# Mutating a minibinder against coenzyme F420-0:L-glutamate ligase

The target is coenzyme F420-0:L-glutamate ligase.

Target sequence: MAPEIRIIGVEGIPEARAGDDVADLIATGLEQSGLEIETGDVLVVTHKLVSKAEGRLVALETVQPSAFAEWVAHRYGKDPRQVEVVLRESARIVRMDRGIIIAETRHGFVCANAGVDASNVPPGHVSLLPKDPDASAAHIRASLIQRFGREHAVIITDSFGRPWRNGIVNIAIGAAGMQPLLDYRGQADTFGNELRITIMAVADELAAAAELVMGKVERCPAAIVRGYRYQPGPGRAADLVMPPERDLFR

Starting binder sequence: SEEEEEEEEEFAEMVKLLAEWVKENSNGDDSDRLRRLFIELKKIFKEELEEEREERLRRRRRR

In silico complex, binder last:
């Protein structure tokens, strides 16, 4: 049989509110859709579902911008309240150009606005990334295994731009139950040449593929990837972050 | 020149406001992050002001 993978959107997941348990929300969607988690599945969850449940929405009216944030906002024609939030979520500023802020988050993610986002939230609000997406993934996984008794992996995703390439893709920002990297180094190819640099970011590949079903304008904040043979293990999406000493783009 | 003095004053104002932000957000556990932000933002704005000055000088020489 030719290898194949299925990607199945989970419909019927309720709108998350702060304090909700993400696993319970996903379970509701699974029941509404007549879906069950099967052993070996990878459950892919958008960070927005997690962020809403974890109280990571900020009403801008509650933000008192610093004088520095006002100075930056005036210089670049930005909302000083959003600038203040971006600064608080930033570990490092990589670039500021014509009002575009590229920042490194405390997680080590380099992205626009340190992941601060005004899309798909109520007017006058922004969302922040989850504080610890790997811990969030682990909690979701543990709860769903306890509820349904089926071993699976969990990935939490966000959409990032990339250098030199147009367009955004989904990547893994949290992972549980799987190794997010598949390391081929030291193995031989079919001609006997040693593979010296091949490490595949399989969690990112799964995140990108699942987005095709989840959709930016559709109401599937989670999907099941079925048929991919992941390597079980304690790896974390934090492992995908390039250490500073090896980062050629610093 | 008056333009260079205004640029230096703008940079000094930015540094002052940034230092105040760093101080207000310092709580001990965040000191390395705040130090890196301070250094990086100063560098970004200093380079931006120098590029603006060099562009003005290039325009003057083309005349």
């Amino acid at each position: 049989m030719a290898p194949e993978i299925r990607i199945i959107g989970v419909e019927g997941i309720p709108e998350a509110r702060a304090g909700d348990d993400v696993a319970d929300l996903i379970a509701t969607g699974l029941e509404q859709s007549g879906l069950e988690i099967e052993t070996g599945d990878v459950l892919v969850v958008t960070h927005k579902l997690v962020s809403k449940a974890e109280g990571r929405l900020v009403a801008l009216e509650t933000v008192q911008p610093s004088a520095f944030a006002e100075w930056v906002a005036h210089r670049y024609g930005k909302d000083p309240r959003q600038v203040e939030v971006v600064l608080r979520e930033s570990a490092r500023i990589v670039r500021m150009d014509r009002g575009i802020i590229i920042a490194e988050t405390r997680h080590g993610f380099v992205c626009a606005n340190a992941g601060v986002d005004a899309s798909n939230v109520p007017p006058g609000h922004v969302s922040l990334l989850p504080k610890d997406p790997d811990a969030s993934a682990a909690h979701i996984r543990a709860s769903l295994i306890q509820r349904f008794g089926r071993e699976h992996a969990v990935i939490i995703t966000d959409s990032f731009g990339r250098p030199w390439r147009n367009g955004i893709v989904n990547i893994a920002i949290g992972a549980a139950g799987m190794q997010p990297l598949l390391d081929y180094r030291g193995q031989a190819d079919t001609f006997g040449n040693e593979l010296r640099i091949t490490i595949m970011a399989v969690a990112d590949e799964l995140a990108a593929a699942a987005e095709l079903v989840m959709g930016k304008v559709e109401r599937c904040p989670a999907a099941i990837v079925r048929g991919y043979r992941y390597q079980p293990g304690p790896g974390r999406a934090a492992d995908l972050v390039m250490p500073p000493e090896r980062d050629l783009f610093r | 020149s008056e333009e260079e003095e205004e640029e230096e004053e703008e940079f000094a104002e930015m540094v002052k406001l940034l230092a105040e932000w760093v101080k207000e957000n310092s709580n001990g556990d965040d000191s390395d992050r705040l130090r890196r932000l301070f250094i990086e933002l100063k560098k970004i704005f200093k380079e931006e002001l120098e590029e603006e000055r060099e562009e003005r000088l290039r325009r003057r020489r083309r005349r």

Every structure and binding effect here is a model's prediction, presumably reasonable but not measured.

## L37F + L49T

Binder L37 rests on target S90, A91, R92 and I93, while binder L49 only grazes target R75. Predicted binding is essentially unchanged, and the parent sequence stays. F37 keeps the leucine's partners except S90, and T49 remains marginal. Binder I44 gains target V94, while binder R33 loses its hydrogen bond to the target L87 backbone. The gains and losses may roughly cancel.

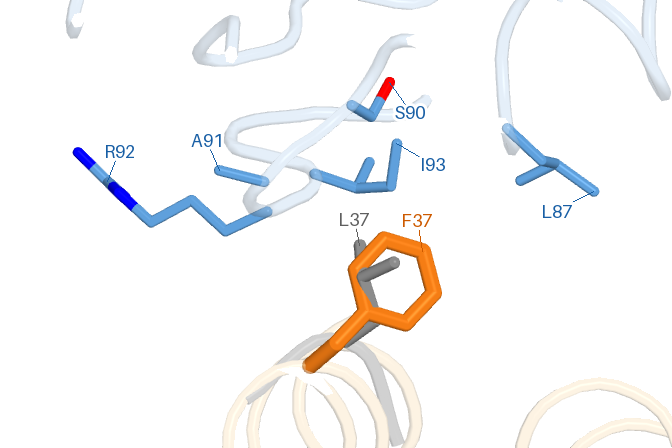
L37F near target L87 and S90 to I93, with the old side chain gray, the new one orange and target residues blue. Only one of the repeated predictions is pictured each time, with dashes for its possible hydrogen bonds; the description keeps to bonds found in a majority of the models.

## D30E + F45L

Binder D30 forms a salt bridge with target R106, and binder F45 sits among target F68, W71, Y76 and M96. The candidate ranks worse and cannot be placed reliably on the target. Leucine may underfill this aromatic patch, though D30E could also contribute.

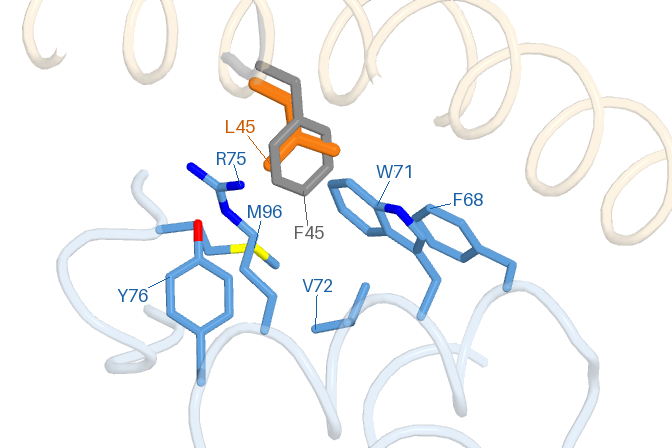
F45L with target F68, W71, V72, R75, Y76 and M96.

## L18I + E48D

Binder L18 touches target F68, while binder E48 pairs with target R75 and hydrogen-bonds to Y76. Computed binding goes down, and the binder's position becomes uncertain. Aspartate may be too short for those polar partners, or isoleucine's branching may fit poorly against F68.

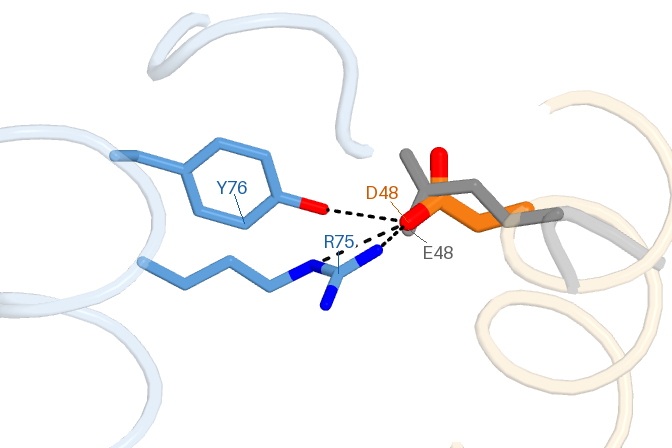
E48D beside target R75 and Y76.

## E40M + L41Q

Binder E40 brushes target R92 and I93, and binder L41 lies against target F68 and I93. The pair is predicted to be harmful. No dependable complex emerges. A polar glutamine between hydrophobic side chains is a plausible cause, but its effect cannot be separated from that of E40M.

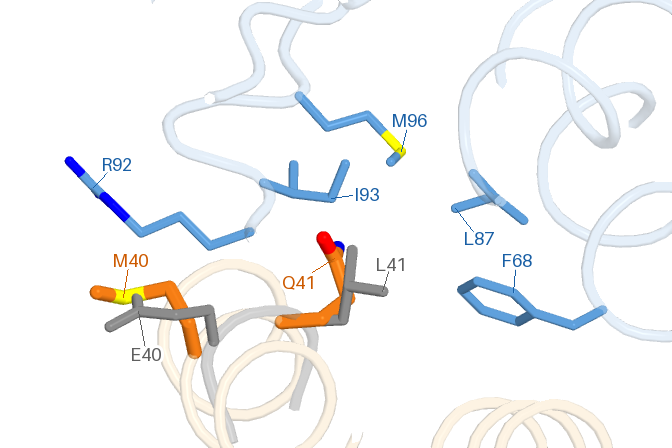
L41Q + E40M with target F68, L87, R92, I93 and M96.

## L49F

Binder L49, on the second helix, has only its faint contact with target R75. With phenylalanine here, predicted binding is greatly improved, and this becomes the parent sequence. F49 lies against target W71 and R75, probably because its broad ring covers surface that leucine cannot reach. Binder F45 also gains target V72, and binder E40 gains a hydrogen bond to the target I93 backbone.

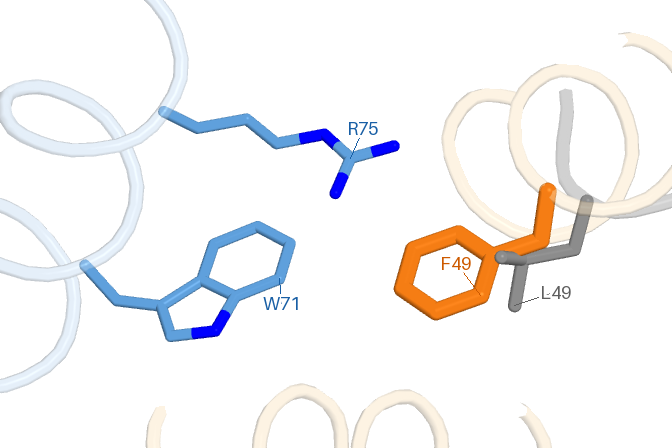
L49F beside target W71 and R75.

## D30N + R36N

Binder D30 pairs with target R106 from a loop, and binder R36 lightly touches target A91. This candidate ranks worse. Neither asparagine holds a lasting contact, and binder R33 loses its bond to the target L87 backbone, although binder W21 gains target R88. Weaker polar contacts around the loop may be responsible, but neither mutation is tested alone.

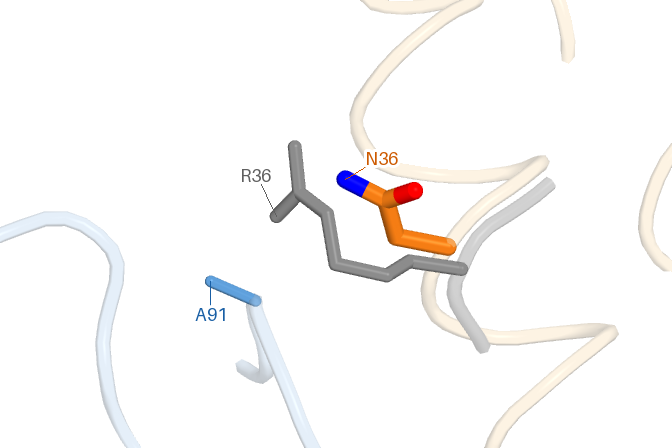
R36N near target A91.

## F45Y + F49M

Binder F45 contacts target F68, W71, V72, Y76 and M96, while binder F49 covers target W71 and R75. Computed binding goes down sharply, leaving no trustworthy binding geometry. Tyrosine may push a hydroxyl into a snug hydrophobic site, and methionine gives up the ring that helped at 49.

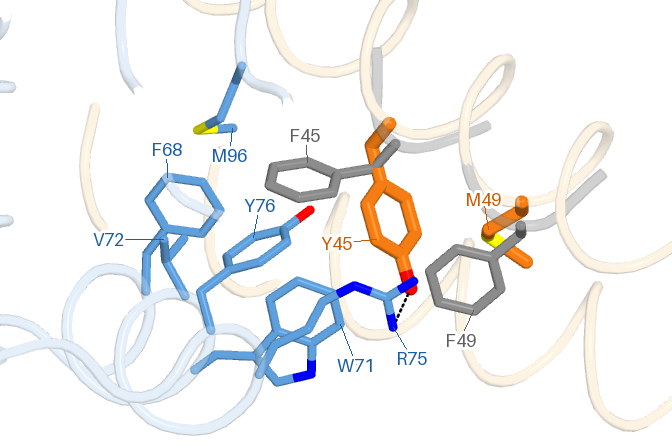
F45Y + F49M with target F68, W71, V72, R75, Y76 and M96.

## L18F

Binder L18, on the first helix, meets target F68. Changing it alone is predicted to be very harmful. The model no longer settles on a placement, which suggests that there is too little room for a ring here.

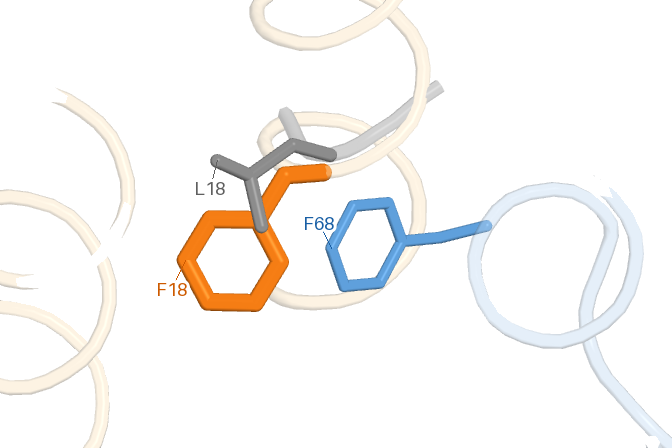
L18F next to target F68.

## L17F + L18F

Binder L17 touches target A67, F68 and W71, alongside binder L18 on F68. The candidate ranks far worse, again without a reliable complex. L18F alone is enough for a large loss, so this says little about L17F beyond its failure to rescue the fit.

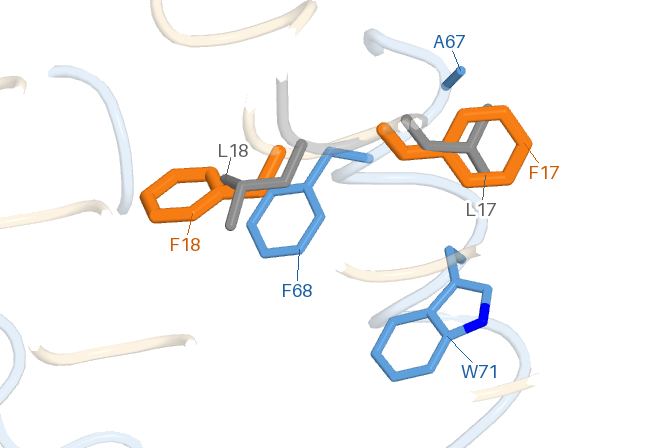
L17F + L18F with target A67, F68 and W71.

## I44V

Binder I44 leans on I93 in a target strand. Predicted binding is greatly reduced. V44 only skims target I93, V94 and M96, and binder E40 loses its bond to the I93 backbone, while binder W21 gains target R88. Valine is just one carbon smaller, but that carbon seems necessary to seat the helix against the strand.

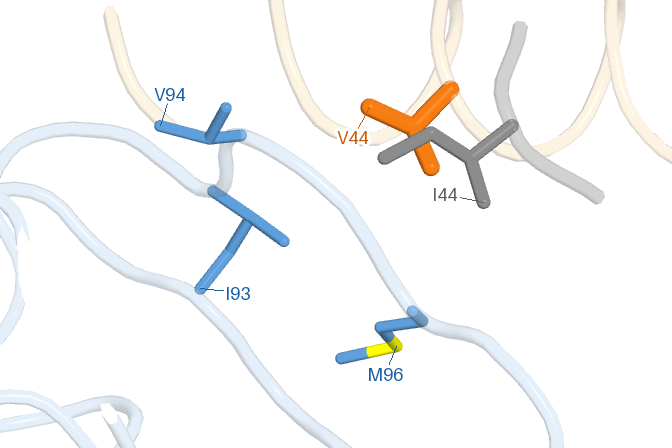
I44V with target I93, V94 and M96.

## E10R + R33F

Binder E10 touches target W71 and pairs with R75. Binder R33 hydrogen-bonds to the backbone of target L87 and S90 and contacts A91 and R106. Together the mutations rank far worse, and the binding arrangement is unresolved. R10 would face a like charge, and F33 cannot make arginine's side-chain hydrogen bonds, so either could be costly.

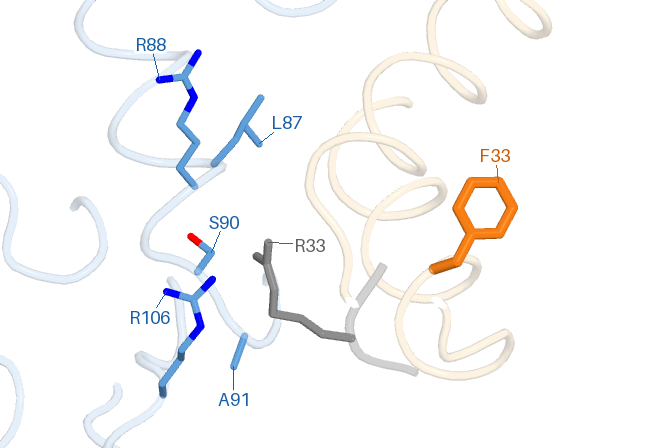
R33F, with the variant laid onto the earlier design's pose, near target L87, R88, S90, A91 and R106.

## E9A + E24A

Binder E9 has no persistent target contact, and binder E24 just grazes target S66. The pair is predicted to be helpful and joins the parent sequence. Neither alanine engages the target, so contacts do not explain the gain. Alanine may stabilize the first helix.

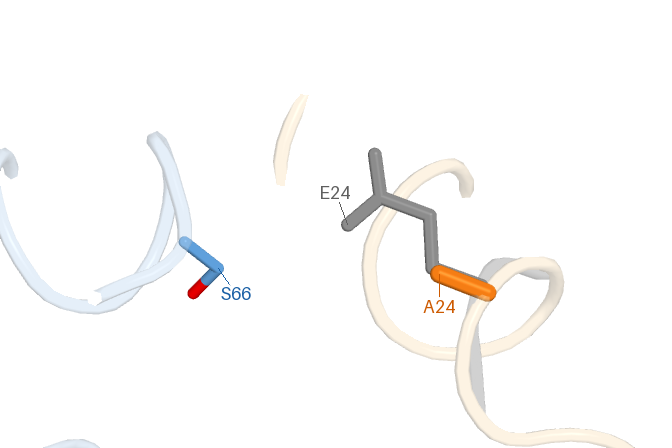
E24A near target S66.

## E48K

Binder E48 forms a salt bridge with target R75 and both touches and hydrogen-bonds to Y76. Reversing its charge reduces predicted binding. K48 turns to a salt bridge with target D97 and a hydrogen bond to the M96 backbone. These new partners apparently do not make up for the old ones.

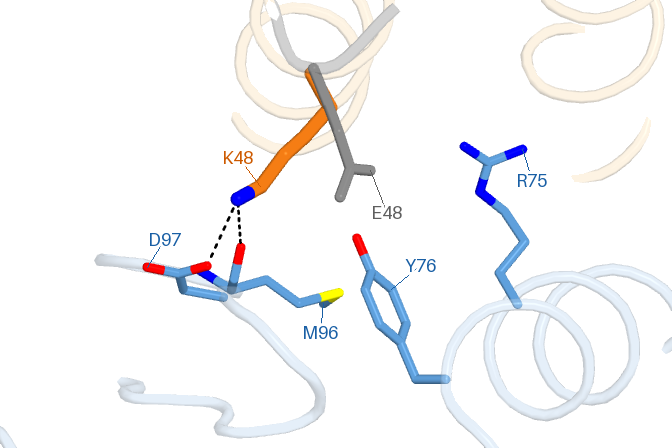
E48K with target R75, Y76, M96 and D97.

## F45H + F49Q

Binder F45 and F49 together cover the patch around target W71. The candidate ranks far worse, with no credible docked structure. Both replacements are more polar and probably suit this surface poorly, though their separate costs are unknown.

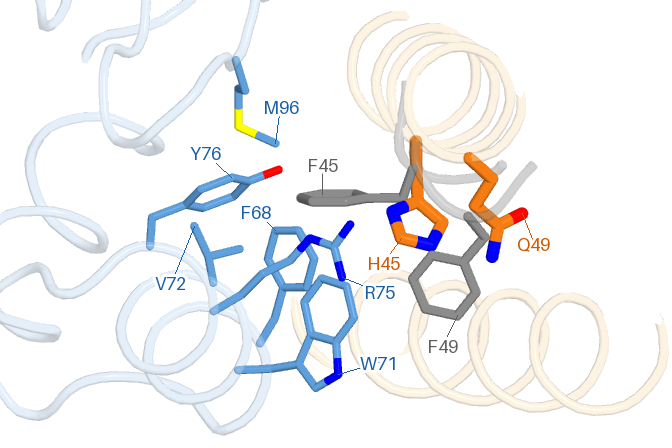
F45H + F49Q with target F68, W71, V72, R75, Y76 and M96.

## E10W

Binder E10 lies against target W71 and pairs with R75. With tryptophan, computed binding goes down. W10 touches both residues but cannot form the salt bridge. Binder F49 also loses target W71, F45 loses V72, and E48 packs less against Y76, suggesting that the bulky ring displaces useful neighbors.

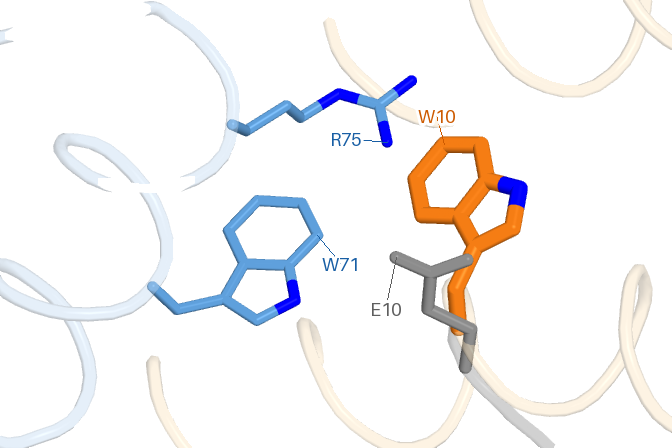
W10 from the E10W mutation beside target W71 and R75.

## E40D

Binder E40 touches target R92 and hydrogen-bonds to the I93 backbone. The shorter acid ranks better and is carried into the parent sequence. D40 keeps the hydrogen bond and now nestles against I93. Binder R36 gains target R92, while binder D30 loses its salt bridge to target R106. A shorter side chain may let the helix sit more snugly on the strand.

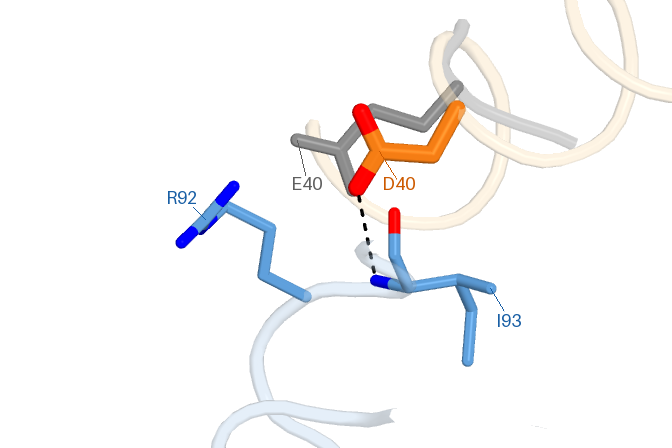
E40D with target R92 and I93.

## D40N

Binder D40 touches target I93 and hydrogen-bonds to its backbone. Removing the charge is predicted to be harmless but brings no clear gain, so D40 stays. N40 keeps both interactions and adds target R92. Binder W21 gains target R88 and binder D30 regains target R106, while binder R36 loses R92 and L37 loses S90 and A91. Length and hydrogen bonding seem to matter more here than charge.

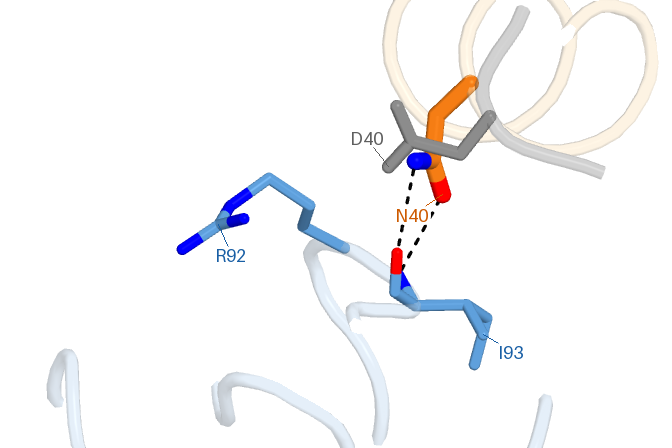
D40N with target R92 and I93.

## The resulting design

The best design carries E9A + E24A + E40D + L49F. It ranks far better than the start, and its interface is predicted with confidence.

Final binder sequence: SEEEEEEEAEFAEMVKLLAEWVKANSNGDDSDRLRRLFIDLKKIFKEEFEEEREERLRRRRRR

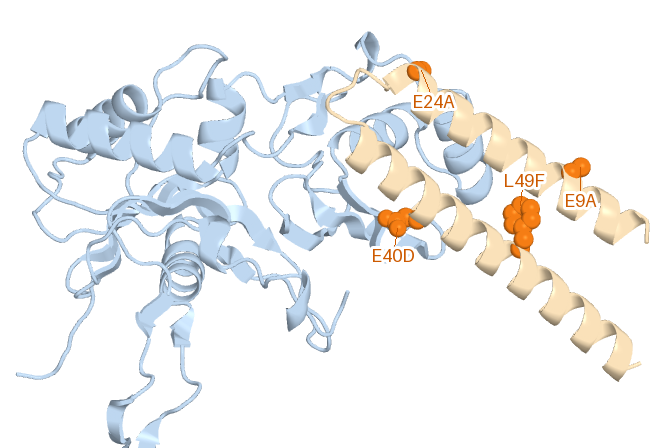
The whole final complex, with the target pale blue, the binder pale orange and side chains that differ from the start as orange spheres.

## What this target wants

The predictions favor close hydrophobic coverage of target F68 and W71, supplied by binder M14, L17, L18, L41, F45 and F49. Phenylalanine at 49 gives the largest gain, whereas at 18 it is strongly disfavored. F45 looks worth keeping, although it is only ever changed alongside another residue.

Along the target strand around I93, the predictions favor isoleucine over valine at binder 44 and a short hydrogen-bonding residue, aspartate or asparagine, at 40. Binder L37 adds hydrophobic contact there. Nearby, binder R33 bonds to the target backbone and binder W21 to target E84, though neither is tested alone.

Target R75 is met by binder E10, E48 and E52, and the predictions favor keeping glutamate at 10 and 48. Avoid bulk at 10, a positive charge at 48 and, more tentatively, polar residues at 41, 45 and 49. Away from the main contacts, alanines at 9 and 24 are favored as a pair.